# Fitting a helical minibinder to a Mut7-C RNase domain

Exposed aromatic and aliphatic side chains lie among charged groups and open backbone at this site on a bacterial Mut7-C RNase domain-containing protein. The chemical problem is to cover the greasy surface without stranding polar groups away from water or a partner.

Target sequence: MGARFAVDCNLGKLAKWLRILGYDTLYERGNADRSFLRKAAEEGRIALTRKRDLARLSPPGRLVVVKADHVVGQIGEVLETLALAPDPARRMTRCLRCNELMEEVARERVEGLVPAYIYERYPRFQRCPCCNGIFWPGTHRRHIEEALRKRSPDRRP

Starting 65-residue binder: QEEEERERSERERRIIYQIAQSFRQYVLERNGDEELAERFMEVAREAGDDIDELYRRLDELMDQI

All structures and outcomes here come from computation, and none has been measured in the lab.

Initially, binder helix 1 lays I19, F23 and Y26 across target W17, I20, I75 and M92, while helix 3 meets target K13 and H70 to G73. Each round modifies the parent, meaning the best design so far.

## Round 1: I19V+F23K+Y55D

I19V+F23K+Y55D is computed to be strongly unfavorable. In the parent, I19 touches target I75 and L79, F23 covers target W17, I20, L21 and I75, and Y55 rests on target H70, V72 and G73. The variant has no reliable pose, plausibly because charges replace two rings on largely nonpolar surface.

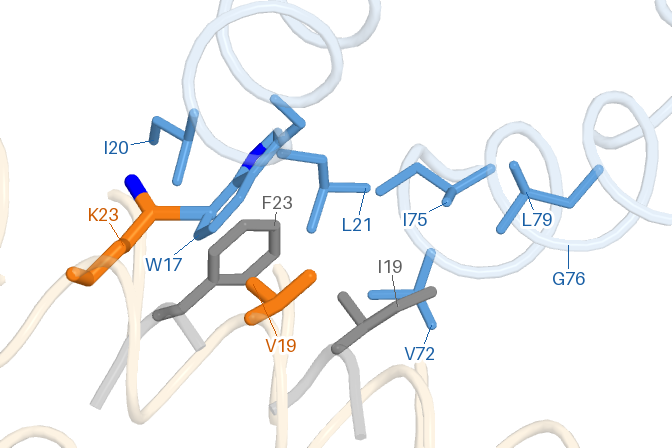
F23K and I19V near target W17, I20 and I75, with old side chains gray, new ones orange and target residues blue. These views use one predicted model apiece and draw its polar contacts as dashes; the discussion ignores those that don't recur across predictions.

## Round 2: Q25D

Q25D is computed to be about neutral and is not kept. Packing against target R91 becomes a salt bridge, but binder I19 and F23 lose touch with target L79 and L21, respectively. The gain and losses may cancel.

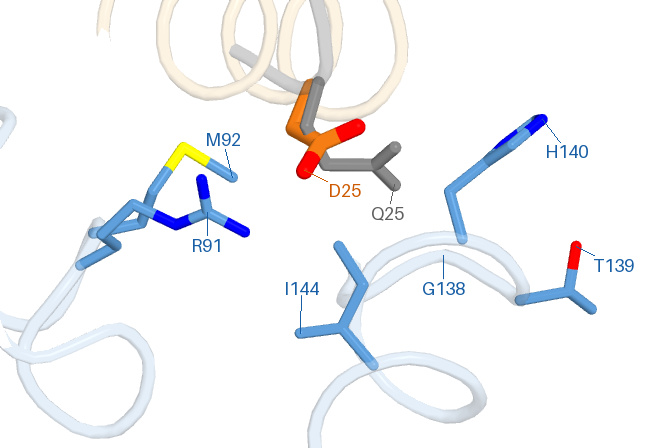
Q25D beside target R91 and M92.

## Round 3: L28V+L58E+D63E

For L28V+L58E+D63E, the computed effect is very unfavorable. The parent's L28 grazes target W136, L58 sits against target V72, and D63 pairs with target K13. No dependable pose remains. A carboxylate facing valine is a likely culprit, though it is not tested alone.

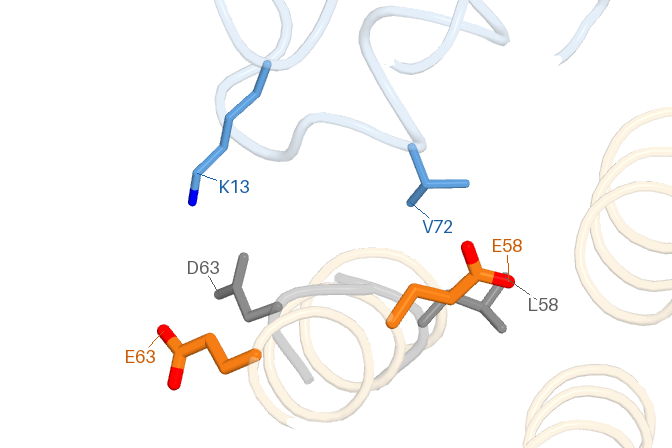
D63E and L58E laid onto the parent's pose, by target K13 and V72.

## Round 4: S22A+E34P+I65L

S22A+E34P+I65L is computed to be strongly favorable and becomes the parent. Binder S22 lightly touches target L21, P86 and R91, whereas A22 brushes target W17, I20, L21 and R91. Losing a hydroxyl may suit these mostly greasy surroundings. Binder position 34, in helix 2, has no steady contact either way, and the terminal L65 keeps isoleucine's contact with target W17.

The pose shifts, and binder Q25 now hydrogen-bonds to target R91 and lies against M92. No single change can take the credit.

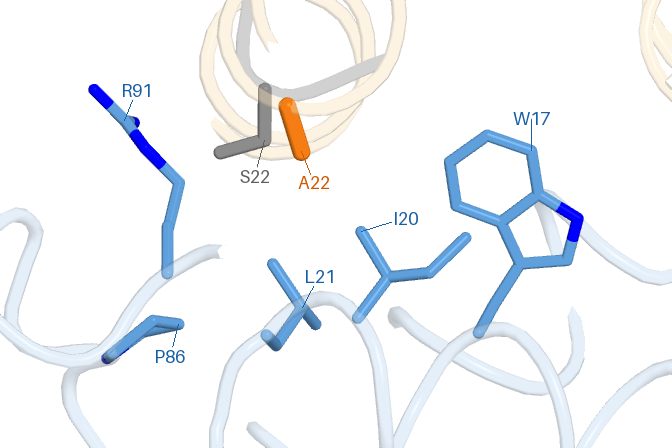
S22A among target W17, I20, L21 and R91.

## Round 5: Q25D+E38Q+G48I

Q25D+E38Q+G48I comes out as highly unfavorable in the calculation. The shorter D25 only skims target R91 and M92, losing glutamine's hydrogen bond and packing. Binder positions 38 and 48 make no steady target contact before or after, so contacts cannot explain their share.

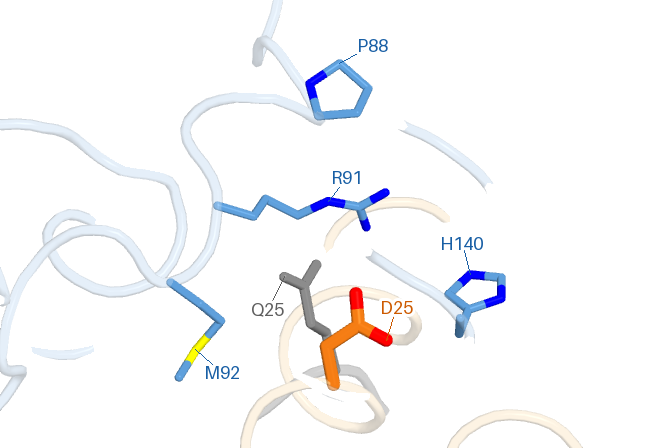
Q25D near target R91, M92 and H140.

## Round 6: Q25D+R30D+N31G

Together, Q25D+R30D+N31G are computed to be strongly unfavorable. D25 forms a salt bridge with target R91, but binder position 30 leaves target F135, and position 31 loses its light touch on target Y117 and W136. The pose moves and backbone bonds to target W136 disappear, suggesting that the end of helix 1 loosens.

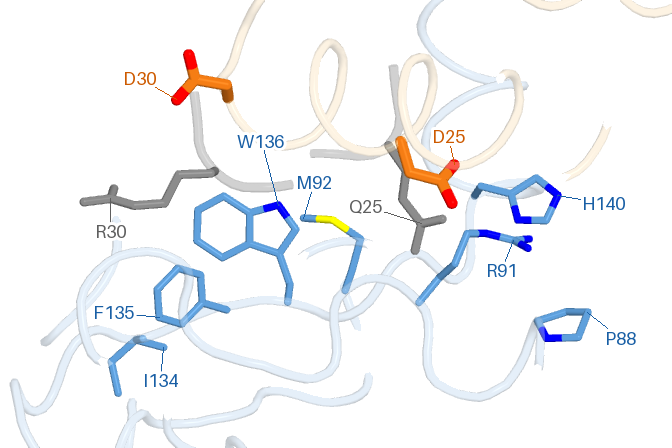
Q25D and R30D with target R91, F135 and W136.

## Round 7: Q25D+E29Q+N31G

The computed result for Q25D+E29Q+N31G is very unfavorable. Binder Q29 still touches target M92 and W136 but lacks glutamate's hydrogen bonds to the backbone of target W136 and G138. D25 pairs with target R91 and G31 has no steady contact, so the salt bridge apparently cannot cover the losses.

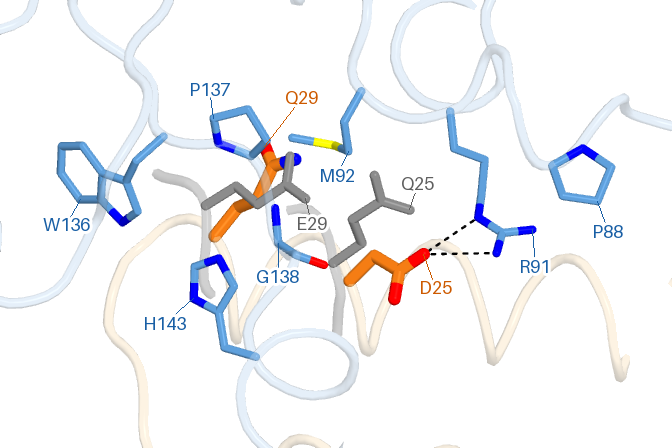
E29Q and Q25D with target R91, W136 and G138.

## Round 8: Q25D

On this parent, Q25D alone is computed to be strongly unfavorable. Aspartate gains the salt bridge to target R91 but gives up target M92, and some helix 3 contacts slip too. The same change is neutral in round 2, perhaps because Q25 there has neither the hydrogen bond nor the methionine contact to lose. It could account for much of the loss in rounds 5 to 7.

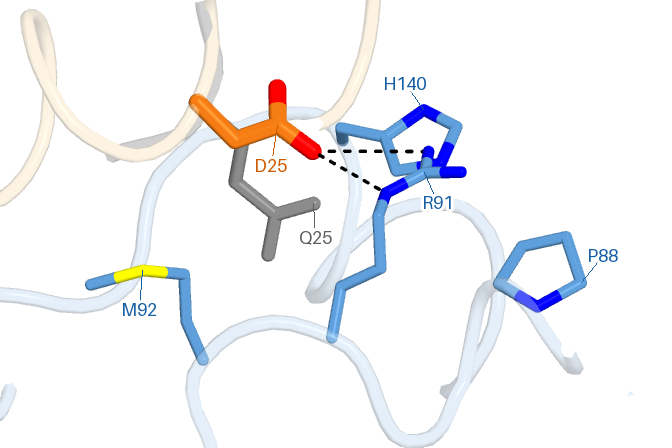
Q25D by target P88, R91 and M92.

## Round 9: Q25D+E29Q+D59Q

Q25D+E29Q+D59Q has a large unfavorable computed effect. In a shifted pose, D25 pairs with target R91, but Q29 loses the bonds to target backbone. On helix 3, Q59 abandons aspartate's salt bridge to target K13 and its hydrogen bond to the backbone of target V71. With Q25D present, the cost of these losses is uncertain.

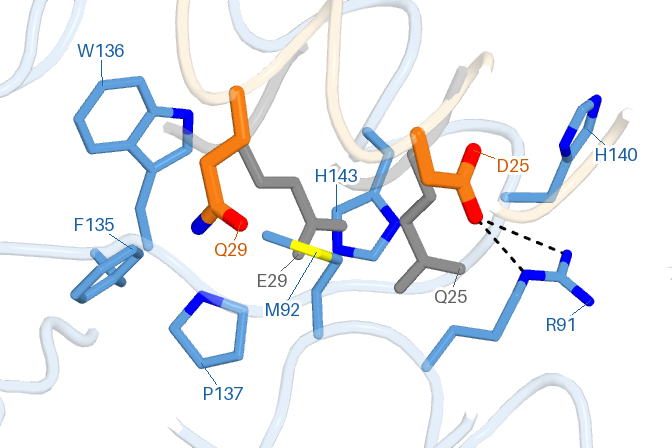
E29Q and Q25D near target R91, M92 and F135.

## Round 10: Q21K+E29I+R30I

Q21K+E29I+R30I is computed to be highly unfavorable. Binder position 21 only grazes target R91 either way. I29 lies against target F135 and W136 without the former hydrogen bonds, I30 scarcely reaches F135, and the pose shifts. Hydrophobic bulk seems a poor substitute for polar contacts along this target backbone.

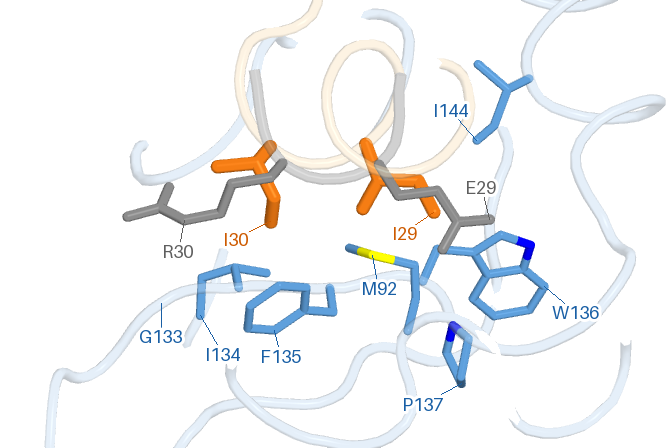
E29I and R30I along target I134, F135 and W136.

## Round 11: R24Q+Y26W+N31M

Computation rates R24Q+Y26W+N31M as very unfavorable. The parent's R24 sits near the like charge of target R142, Y26 nestles among target I20, M92 and L96, and N31 skims target Y117 and W136. The variant cannot be placed reliably. Tryptophan may be too large for tyrosine's niche, but that change is not isolated.

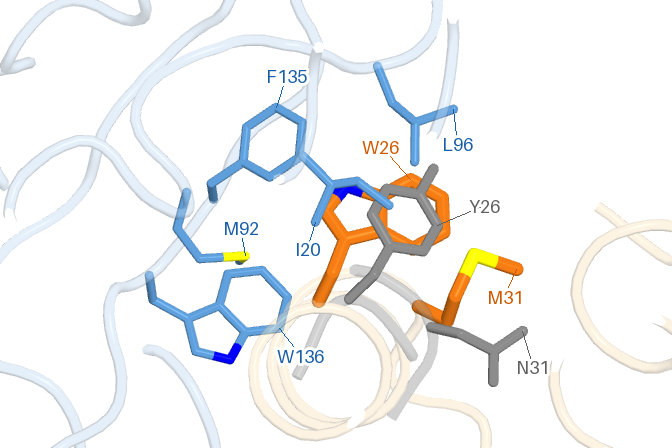
Y26W and N31M with target I20, M92, L96 and W136.

## Round 12: I19T+D59Q+D63Y

I19T+D59Q+D63Y is computed to be strongly unfavorable. Threonine puts a hydroxyl where binder I19 meets target V72 and I75, and the other changes remove both acidic partners of target K13. Either could matter, but there is no trustworthy pose to inspect.

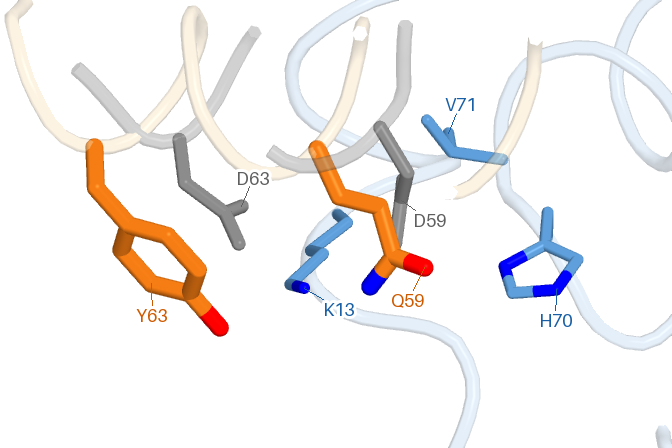
D59Q and D63Y laid onto the parent's pose, by target K13, H70 and V71.

## Round 13: Q21E+Q25D+N31K

The calculation finds Q21E+Q25D+N31K unfavorable. Both new acids form salt bridges with target R91, while position 25 loses target M92 and K31 stays at the fringe of target Y117 and W136. The penalty is smaller than for Q25D alone in round 8, so the second salt bridge may compensate in part.

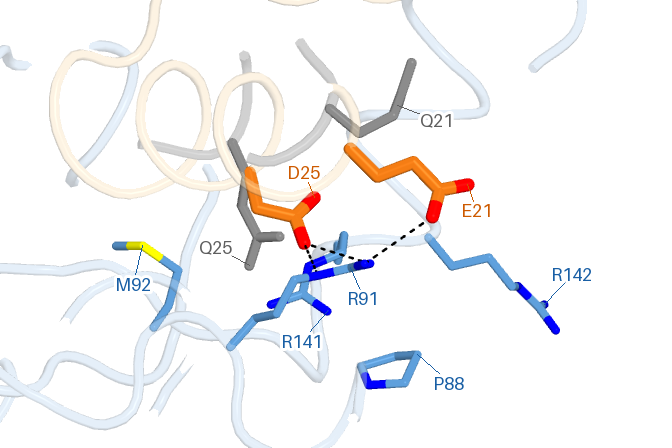
Q25D and Q21E near target R91, R141 and R142.

## Round 14: G32F

G32F is computed to be favorable and is carried forward. The binder's loop glycine offers only a backbone hydrogen bond to target Y117, whereas phenylalanine settles against target Y117, I118, W136, H143 and I144. Binder L28 also gains target H140 and I144. Covering this largely aromatic and aliphatic patch probably outweighs the contacts that binder E29 loses with target M92 and G138.

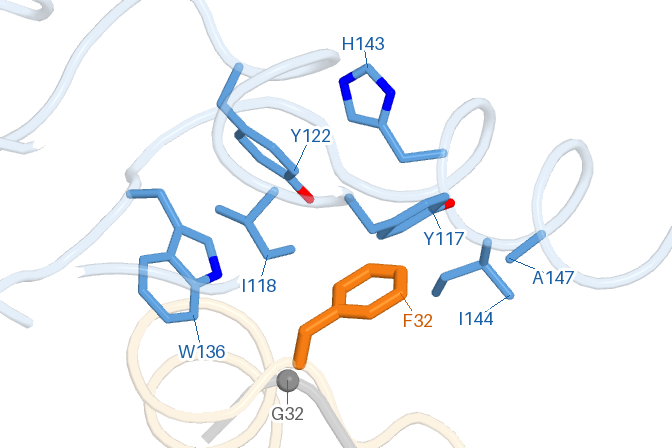
G32F among target Y117, I118, W136, H143 and I144.

## Round 15: E29Q

By itself, E29Q is computed to be very unfavorable. Glutamate lies against target W136, P137 and H140 and hydrogen-bonds to that histidine. Glutamine keeps only the backbone-to-backbone bond with target W136, and neighboring binder residues Y26 and R30 lose contacts too. Since the two side chains are nearly the same size, the carboxylate itself appears to matter.

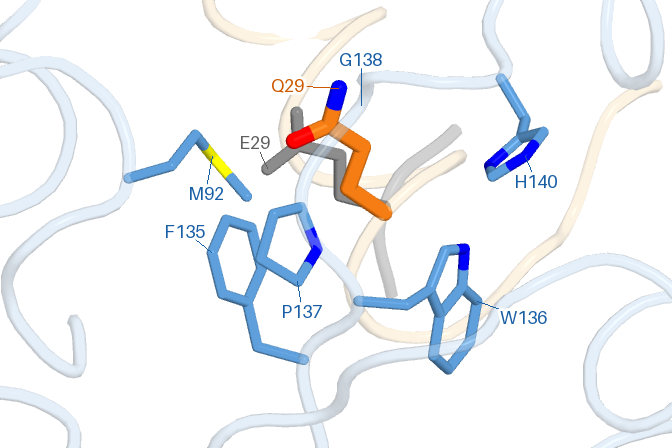
E29Q beside target W136, P137 and H140.

## Round 16: R30D

R30D gives a strongly unfavorable computed result. The parent's arginine rests on target F135 and hydrogen-bonds to the backbone of target I134. Aspartate is much shorter and its side chain cannot donate that bond, which may explain why no convincing pose emerges.

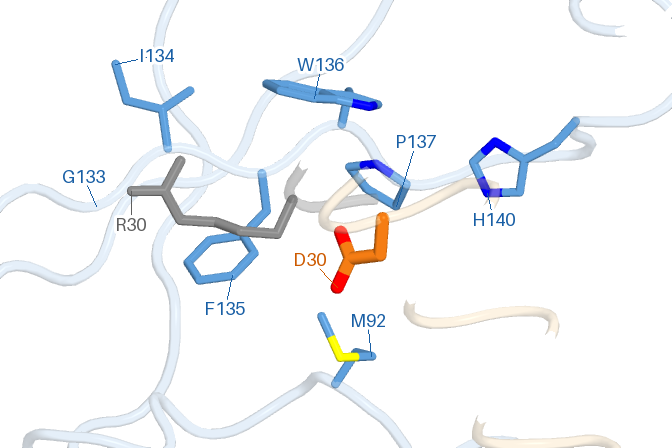
R30D laid onto the parent's pose, by target I134 and F135.

## Round 17: Q25D+R30D+E38Q

Q25D+R30D+E38Q is computed to be highly unfavorable. D25 pairs with target R91, but the pose shifts and D30 leaves target I134 and F135 to hover near P137 and G138. Binder L28 loses target H140 and I144, while position 38 stays off the interface. R30D alone could explain a loss this large.

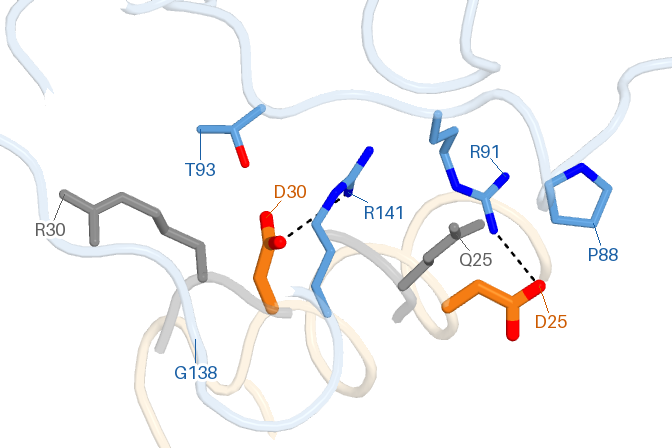
R30D and Q25D near target R91 and G138, with the old binder laid onto the new pose.

## What this target wants from a binder

The best design overall carries S22A+G32F+E34P+I65L. It is computed to be far more favorable than the start, with a confidently predicted interface.

Final sequence: QEEEERERSERERRIIYQIAQAFRQYVLERNFDPELAERFMEVAREAGDDIDELYRRLDELMDQL

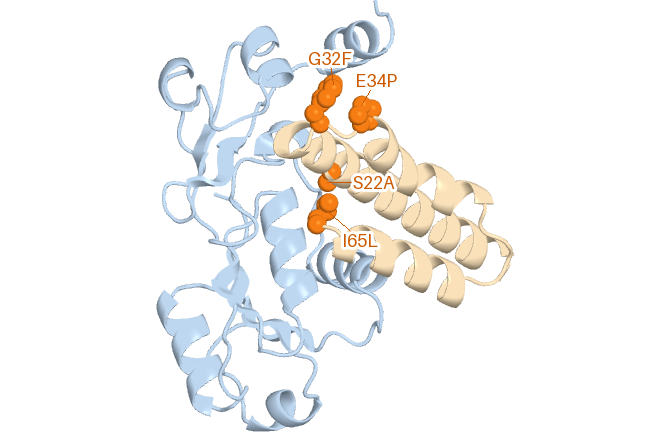
The final complex, with the target pale blue, the binder pale orange and side chains that differ from the start as orange spheres.

The predictions favor a nonpolar core, with binder I19, F23, Y26, Y55, L58 and M62 over target W17, I20, V72, I75 and M92, flanked by acids at binder positions 59 and 63 near target H70 and K13. Support for these comes from contacts and combined changes, and A22, P34 and L65 are likewise supported only as a set.

Single changes give firmer guidance. The predictions prefer glutamine at binder position 25 for target R91 and M92, glutamate at 29 for target W136 and H140, arginine at 30 for target I134 and F135, and phenylalanine at 32 for the patch around target Y117 and I144. They argue against putting charges in the nonpolar core, neutralizing E29, shortening R30 to an acid, or trading a well-packed glutamine for a salt bridge.